Engineer: The target is an Asp23/Gls24 family protein from Pseudonocardiales.

Target sequence: MTQPDVDRIAAAVLACPLVAGLHGGRFGEAATYLPGRRVAGIRVTATEVFVHVTGRYPATVRQIGDAVQACAGTHTADLPLTVTVEDLDLPTVQPGPTPPSPVKEPSP

Starting minibinder: SNYFFFNNLSPSMALLHVLKVFFKRGYPVSDKLIEEVAEFLSKISGKPEYLESFKSYSPKEKESLKRKAKVMPEIFSFEEAEKIADKLQ

Predicted complex (target, then binder):
């Protein structure tokens, strides 16, 4: 009688350094509804667990997916876990042409 | 779905990755281009939400998408996004 523990999944995902947060979908459609509360970004079906995240710069989508699988995959009661990157937490300032680094010369 | 690209990205993120390829190739990222990409993604994925999501975007959301396409580092590219852009060109 093992069921996915949504709170453990959420905690594991949020502890992942490549994840900026759980993401409930553009309209809040990705969630689990529990007595008196809602957990955004996690859906559990009879056959699968879906986790929706905002990824953290500079991680790639592949890196984020792999990290969430590793962090949360043992909490899904052996159901397959599908990770969706809903957004990326990108810098608000566009990187310009990189000026020469002000890195000091190596010691002689 | 047969594509890793479609299984692990939201419609907005999939769209963004293809638009990044067009931007990198020197094409302006206009509303018309975004719509054409969204229509194509809906067609090849069988998921109508690619076009439906774009059609529901506010002007602020459209500008955010265009800005993200400009600033997203090229290391975020997918081979799938390159192939999709090739088919549209």
């Amino acid at each position: 009688m093992t069921q996915p523990d949504v709170d453990r999944i959420a905690a594991a995902v949020l502890a992942c350094p490549l994840v900026a947060g759980l993401h409930g979908g553009r309209f809040g459609e990705a969630a689990t509804y529990l007595p008196g509360r809602r957990v955004a970004g996690i859906r559990v079906t009879a056959t699968e667990v879906f986790v929706h995240v905002t990824g953290r710069y500079p991680a790639t989508v592949r890196q984020i997916g792999d990290a969430v699988q590793a962090c949360a995959g043992t909490h899904t009661a052996d159901l397959p876990l599908t990770v969706t990157v809903e957004d990326l937490d990108l810098p608000t300032v566009q990187p310009g042409p990189t000026p020469p680094s002000p890195v000091k010369e190596p010691s002689p | 779905s047969n594509y890793f690209f479609f299984n692990n990205l939201s419609p907005s993120m999939a769209l963004l990755h293809v638009l990044k390829v067009f931007f990198k190739r020197g094409y302006p990222v206009s509303d018309k281009l975004i719509e054409e990409v969204a229509e194509f993604l809906s067609k090849i994925s069988g998921k109508p939400e690619y076009l439906e999501s774009f059609k529901s975007y506010s002007p602020k959301e459209k500008e955010s998408l265009k800005r993200k396409a400009k600033v997203m580092p090229e290391i975020f590219s997918f081979e799938e996004a390159e192939k999709i852009a090739d088919k549209l060109q």

Analyst: All structures and binding outcomes here are computed predictions, not measurements.

Engineer: The binder's Asn8, in helix 1, hydrogen-bonds to the backbone of target Val83 and Val85. Would N8H disrupt binding?

Analyst: Yes, predicted binding is weaker, so the starting design stays the parent. His8 keeps the backbone-to-backbone bond with Val85 but loses the bond to Val83, which may explain the drop. Binder Phe4 and Phe76 also lose contacts.

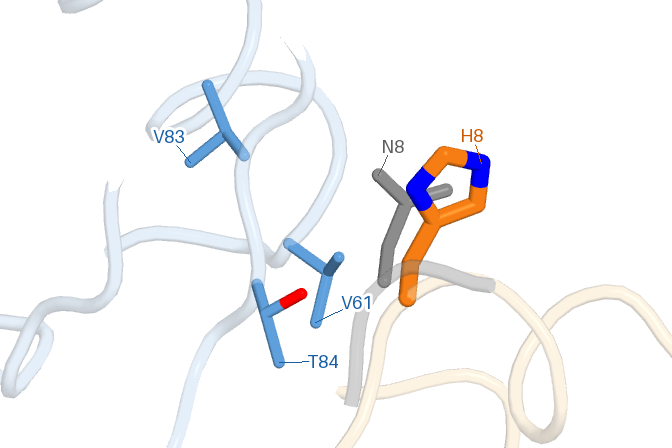
N8H beside target Val61, Val83 and Thr84, with the old side chain gray, the new one orange and target residues blue. Throughout, dashed lines are the polar contacts of just the one model drawn; the description keeps to bonds found in a majority of the models.

Engineer: In the binder's loops, Tyr57 rests on target Arg26, and Phe78 on target Val61 and Arg62. Its Lys68, in helix 5, salt-bridges to target Asp87 and touches Leu90. Before I order Y57F, K68G and F78H together, do they hurt binding?

Analyst: Yes, predicted binding suffers badly, and the parent stays. No reliable binding arrangement emerges. Removing the salt bridge is a plausible cause, but any of the three could contribute.

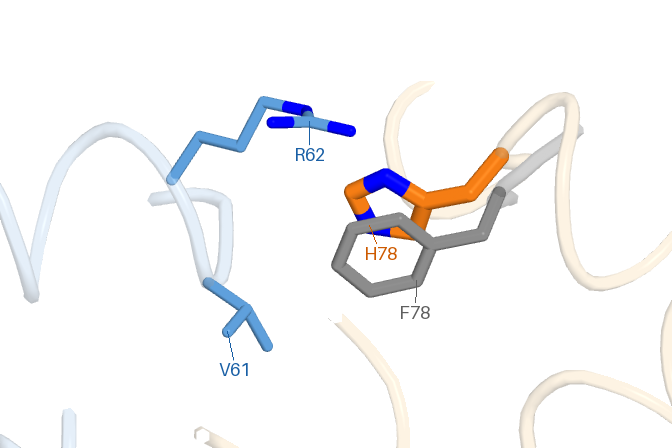
F78H with target Val61 and Arg62.

Engineer: In binder helix 5, Met72 grazes target Leu88 and Leu90, and Pro73 lies against target Tyr57. Glu74, in the following loop, has no stable contact. Should I worry about M72L, P73K and E74N?

Analyst: No, they are expected to enhance binding, and this becomes the parent. Leu72 settles against target Tyr57 and Leu90, while Lys73 and Asn74 make no lasting contact. Better hydrophobic packing may outweigh the contacts lost by binder Phe76 and Phe78, though the leucine's effect is not isolated.

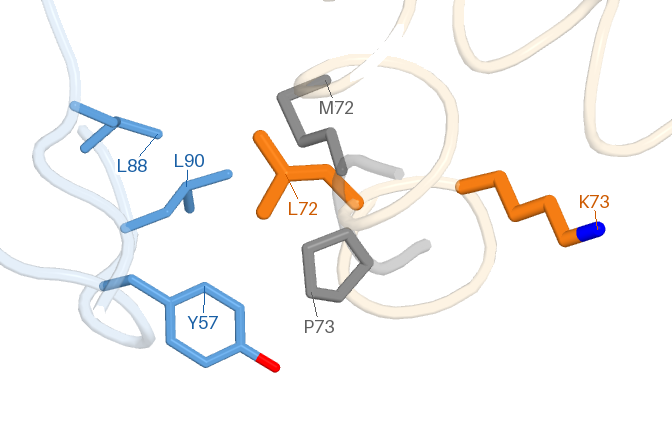
M72L and P73K with target Tyr57, Leu88 and Leu90.

Engineer: Binder Asn8 still bonds to target Val83 and Val85, and His17, in helix 2, brushes target Val61. Does a design with N8H and H17E bind less well than the parent?

Analyst: No, it is predicted to bind better, and both changes carry forward. His8 now keeps both hydrogen bonds, while Glu17 has no steady contact. Histidine's fit seems to depend on the surrounding sequence, but the contacts don't explain the gain.

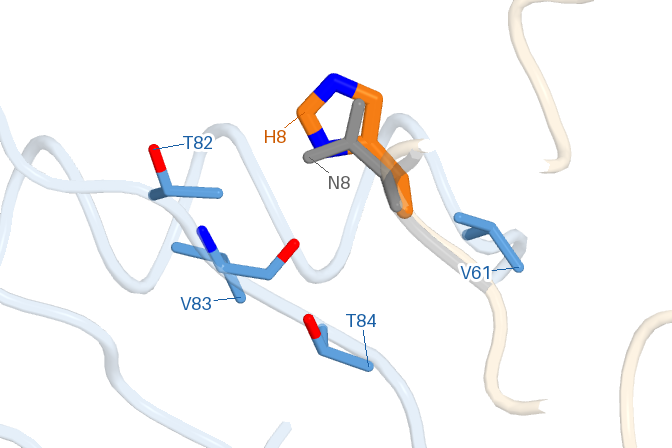
N8H with target Val61, Thr82, Val83 and Thr84.

Engineer: On the binder, Ile44 in helix 3 has no stable contact, Ser53 in helix 4 skims target Arg26, and loop residue Phe76 leans on target Thr60. What happens with I44V, S53E and F76E?

Analyst: Modelled binding improves, giving a new parent. Glu76 keeps the Thr60 contact and adds a salt bridge to target Arg62, which binder Phe78 now touches too. Glu53 lies against target Arg26 and Phe27, though near the like-charged Glu29, and Val44 stays uninvolved. Placing acids beside two arginines probably helps.

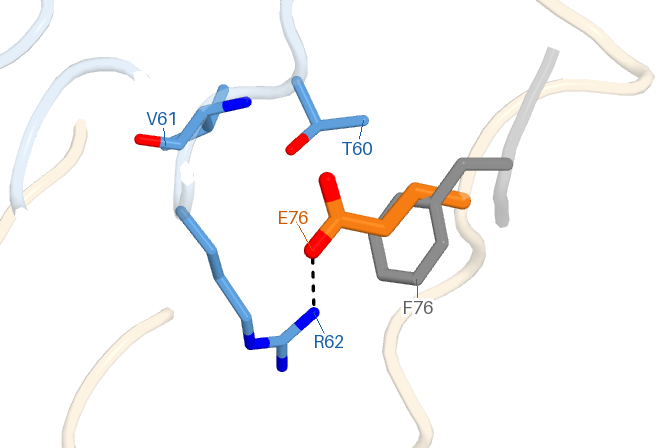
F76E with target Thr60, Val61 and Arg62.

Engineer: Is E53D, which shortens that binder side chain beside target Arg26, Phe27 and Glu29, bad news?

Analyst: Neither good nor bad: predicted binding is about the same, so the parent keeps Glu53. Asp53 still meets Arg26, but gives up both the Phe27 contact and the closeness to Glu29. Those effects may cancel.

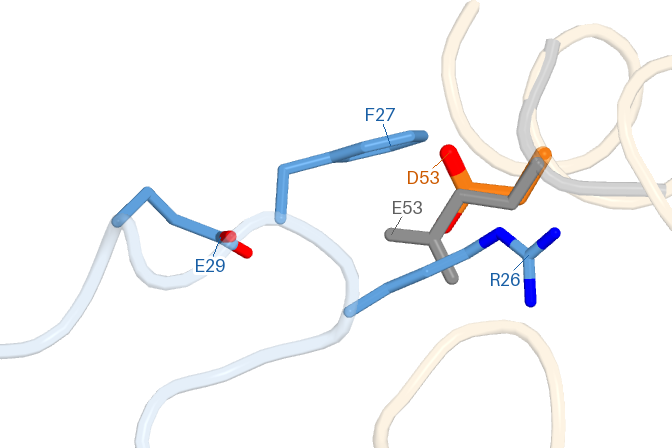
E53D with target Arg26, Phe27 and Glu29.

Engineer: Binder Phe4, in helix 1, touches target Val61 and Arg62. Binder Lys68 holds target Asp87, the Leu88 backbone and Leu90, while Leu72 meets target Tyr57 and Leu90. Would F4R, K68E and L72F disrupt binding?

Analyst: Yes, severe disruption is predicted, and none is kept. The binder has no dependable placement. Repulsion is a reasonable guess, since Arg4 would face the target's Arg62 and Glu68 its Asp87.

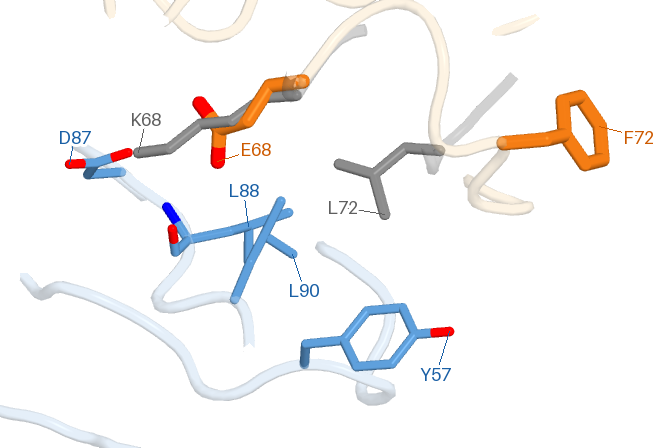
K68E and L72F laid onto the parent's pose, with target Tyr57, Asp87, Leu88 and Leu90.

Engineer: Tyr27 sits in a binder loop with no lasting target contact. Before Y27K goes on the order sheet, does it hurt?

Analyst: No, it is predicted to help, and it joins the parent. Lys27 makes no steady contact either, but binder Glu52 and Ser56 now reach target Phe27, and Leu72 reaches target Leu88. The benefit looks indirect, and its mechanism is unclear.

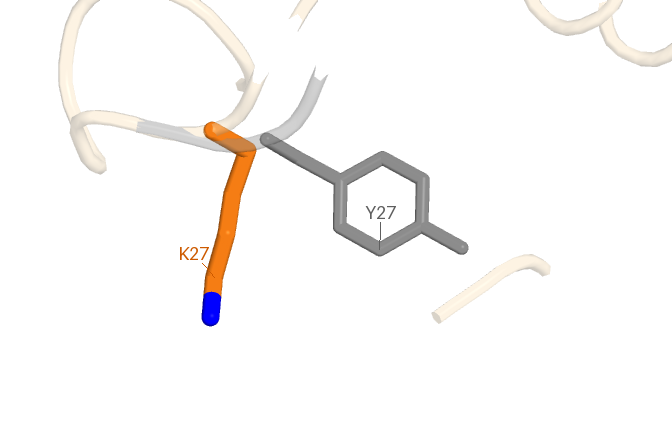
Y27K, with no target residue close enough to draw.

Engineer: Besides those Phe27 contacts from binder helix 4, Ser56 hydrogen-bonds to target Arg26, and Lys68 holds target Asp87, Leu88 and Leu90. I'm worried E52R, S56Y and K68V might wreck binding. Should I be?

Analyst: Yes, binding is predicted to worsen greatly, so the parent stands. Arg52 only grazes Phe27, Tyr56 only grazes Arg26, and Val68 touches target Pro100 instead of its former partners. Losing the hydrogen bonds and the salt bridge together probably accounts for much of it.

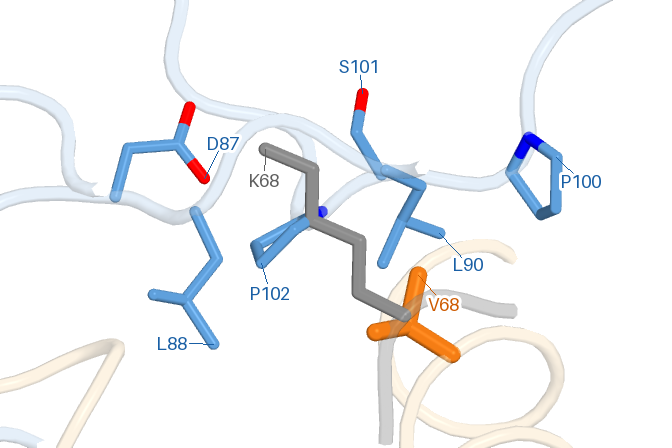
K68V with target Asp87, Leu88, Leu90 and Pro100 to Pro102.

Engineer: The binder's Tyr57 lies against target Arg26. Does the Y57K design bind less well than the parent?

Analyst: Yes, less well in the prediction, so tyrosine stays. Lys57 puts a positive charge near Arg26, and binder Glu52 and Ser56 lose target Phe27. An aromatic ring can sit favorably against arginine, whereas lysine likely repels it.

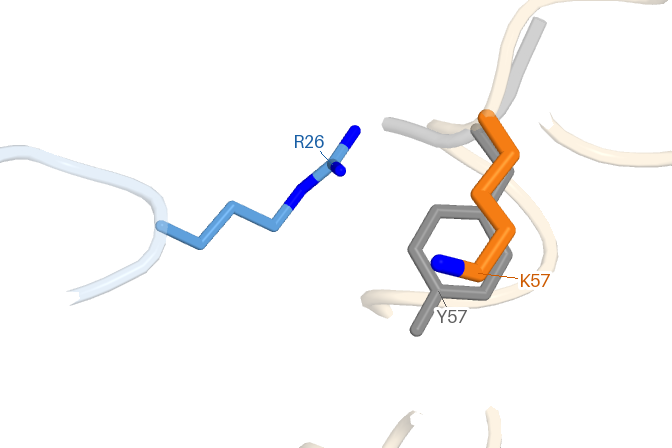
Y57K with target Arg26.

Engineer: Binder loop residue Leu9 touches target Val61, and Glu61 in helix 5 salt-bridges to target Arg26. Binder Glu76 contacts target Thr60, bonds to the Val61 backbone and pairs with Arg62. What happens if we go with L9I, E61A and E76K?

Analyst: Computed binding gets much weaker, and the parent is unchanged. Ile9 keeps its contact, but Ala61 lets go and Lys76 merely skims Thr60. Both salt bridges to the target's arginines disappear, which seems the likeliest cause.

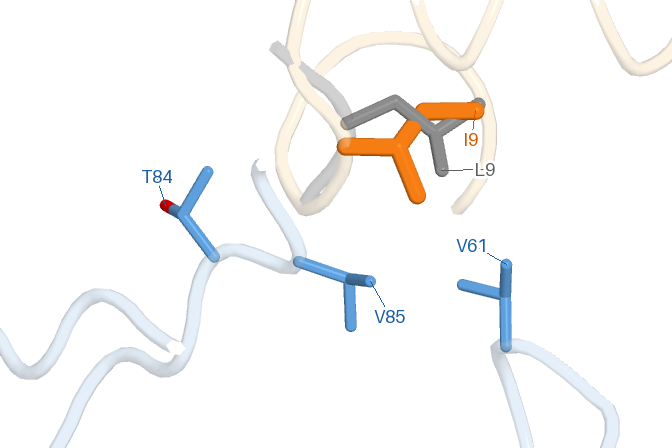
L9I with target Val61, Thr84 and Val85.

Engineer: Binder Glu53 and Glu61 both meet target Arg26, and Val71 in helix 5 rests on target Leu90. Are E53I, E61Q and V71A bad news?

Analyst: Yes, very bad news for predicted binding, so they are dropped. Ile53 still touches Arg26 and Gln61 hydrogen-bonds to it, while Ala71 hardly reaches Leu90. Neutral contacts may be poor substitutes for negative charge here, although the lost packing could matter too.

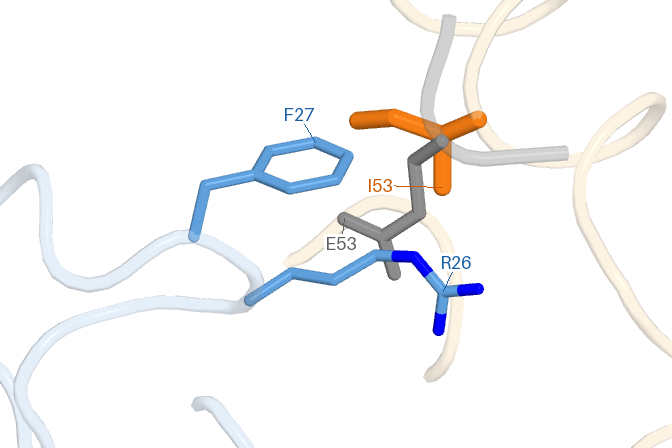
E53I with target Arg26 and Phe27.

Engineer: Ser10, in a binder loop, bonds to the backbone of target Val85 and Glu86. Binder Tyr57 meets target Arg26, and Lys68 pairs with target Asp87. Would S10R, Y57Q and K68G disrupt binding?

Analyst: Yes, modelled binding falls sharply, and we keep the parent. There is no trustworthy complex to read contacts from. Three separate attachment points change at once, so the blame can't be divided.

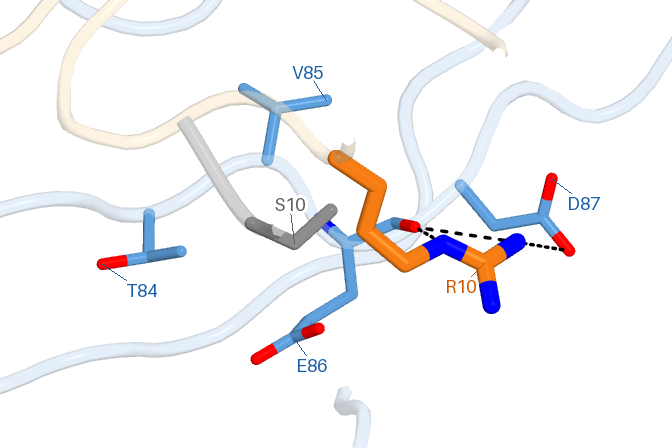
S10R with target Thr84, Val85, Glu86 and Asp87.

Engineer: On the binder, Glu17 has no stable contact, Glu52 touches target Phe27, and Glu76 engages target Thr60, Val61 and Arg62. Before I order E17V, E52W and E76L, do they hurt?

Analyst: Yes, predicted binding suffers heavily, so none carries forward. Val17 makes no steady contact, Trp52 just brushes Phe27, and Leu76 retains only packing against Val61. Binder Lys73 and Ile75 gain backbone hydrogen bonds, but Lys68 and Val71 lose target Leu90. The gains apparently can't offset the losses, which include the Arg62 salt bridge.

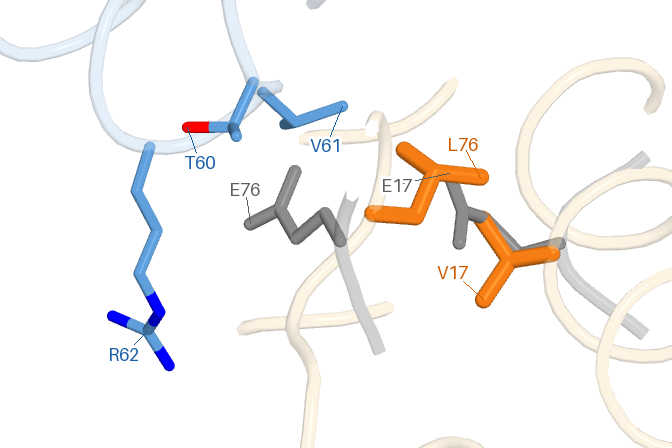
E76L and E17V with target Thr60, Val61 and Arg62.

Engineer: Binder Ser10 sits against target Glu86, bonding to its backbone and that of Val85. Should I worry about S10L alone?

Analyst: Yes, binding is predicted to be far worse, and serine stays. This single change leaves no credible docked arrangement. Leucine lacks a hydroxyl and is probably too bulky for a place where the two backbones come so close.

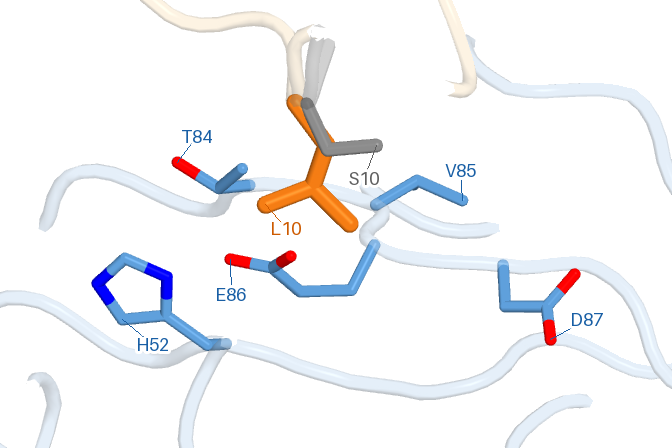
S10L laid onto the parent's pose, with target His52 and Thr84 to Asp87.

Engineer: Binder Glu52 touches target Phe27, binder Tyr57 touches target Arg26, and Glu76 spans target Thr60 to Arg62. Does a design with E52Y, Y57W and E76D bind less well?

Analyst: Yes, it is computed to bind less well, so the parent remains. Tyr52 scarcely reaches Phe27, while Trp57 still lies on Arg26. Asp76 keeps Thr60 and the salt bridge but loses Val61, including the backbone bond. Glutamate's extra reach may matter, though it isn't tested alone.

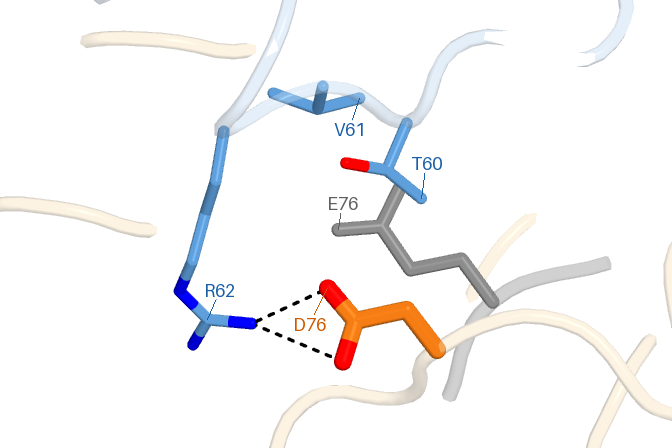
E76D with target Thr60, Val61 and Arg62.

Engineer: Binder Glu53 and Tyr57 both contact target Arg26, and loop residue Ile75 sits against the target's Tyr57 and Pro58. What happens with E53Q, Y57G and I75V?

Analyst: Predicted binding gets much weaker, and the design is set aside. Gln53 still meets Arg26, but Gly57 loses it, and Val75 only skims target Tyr57. Binder Ser56 also loses its backbone bond to Arg26. Smaller side chains likely remove useful packing, and glycine may loosen the loop.

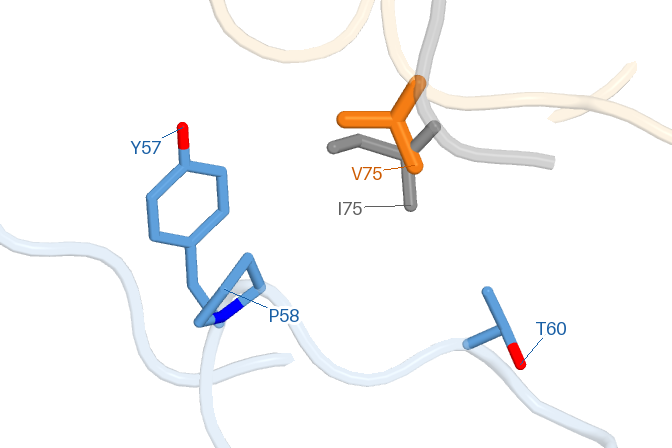
I75V with target Tyr57, Pro58 and Thr60.

Engineer: Binder Lys68 pairs with target Asp87, bonds to the Leu88 backbone and lies along Leu90. Is K68E by itself bad news?

Analyst: Yes, the predicted loss is large, so lysine stays. The binder can no longer be placed with confidence. Glutamate probably repels Asp87, and its side chain cannot donate that hydrogen bond. This fits the poor predictions for the combined designs with glycine, valine or glutamate here.

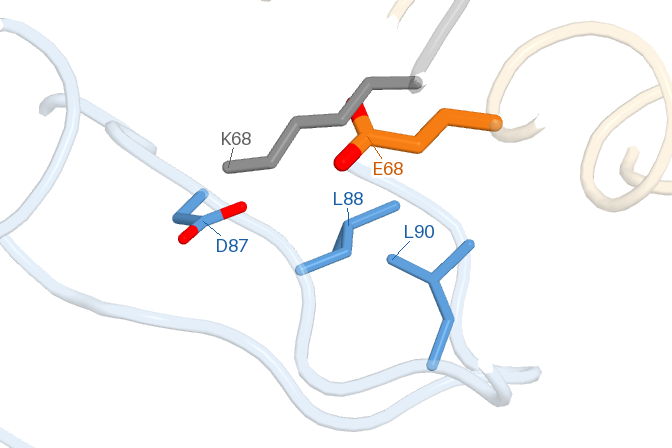
K68E with target Asp87, Leu88 and Leu90.

Engineer: On the binder, Glu53 touches target Arg26, Asn74 has no lasting contact, and Glu76 holds target Thr60, Val61 and Arg62. Would E53A, N74K and E76F disrupt binding?

Analyst: Yes, strong disruption is predicted, and the parent is retained. Ala53 only brushes target Arg26 and Phe27, Lys74 stays unengaged, and Phe76 makes only glancing contact with Thr60 and Arg62. Removing acids from beside both arginines is again a likely reason.

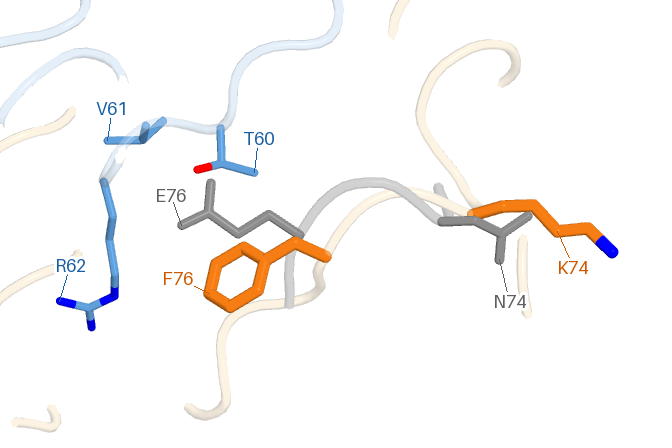
E76F and N74K with target Thr60, Val61 and Arg62.

Engineer: Which design comes out best overall?

Analyst: The current parent, which carries N8H, H17E, Y27K, I44V, S53E, M72L, P73K, E74N and F76E. It is predicted to bind far better than the start, with a confidently modelled interface.

Its sequence: SNYFFFNHLSPSMALLEVLKVFFKRGKPVSDKLIEEVAEFLSKVSGKPEYLEEFKSYSPKEKESLKRKAKVLKNIESFEEAEKIADKLQ

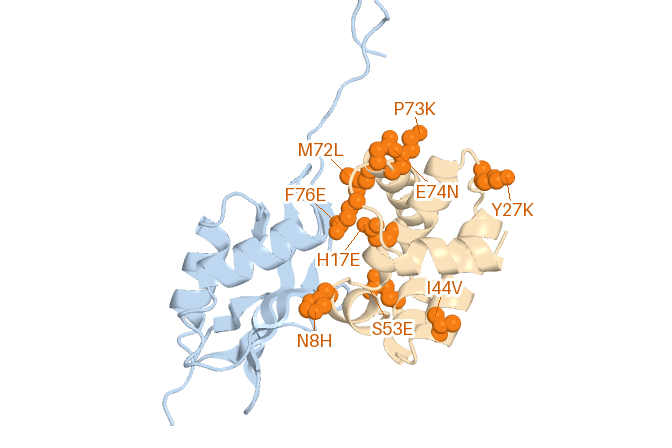
The final complex, with the target pale blue, the binder pale orange and side chains that differ from the start as orange spheres.

Engineer: What does this target want from a binder?

Analyst: The predictions favor close hydrogen bonding along the target's backbone from Val83 to Glu86, supplied by binder His8, Ser10 and Ser12, with Met13 packed alongside. Position 10 appears to need a small polar side chain, while histidine at 8 depends on context. Beside that stretch, they favor lysine at binder position 68, facing target Asp87.

They also favor acids and aromatic rings around the target's two arginines: binder Glu61, Tyr57 and either acid at 53 for Arg26, helped by Ser56's hydrogen bonds, and binder Glu76, Phe4 and Phe78 for Arg62. The binder's hydrophobic Val71, Leu72 and Ile75 cover target Tyr57, Pro58, Leu88 and Leu90.

Single changes argue against bulk at binder position 10, positive charge at 57 and negative charge at 68. The predictions also discourage removing the acids at 61 and 76 or shrinking 71 and 75, though that evidence comes only from combined changes.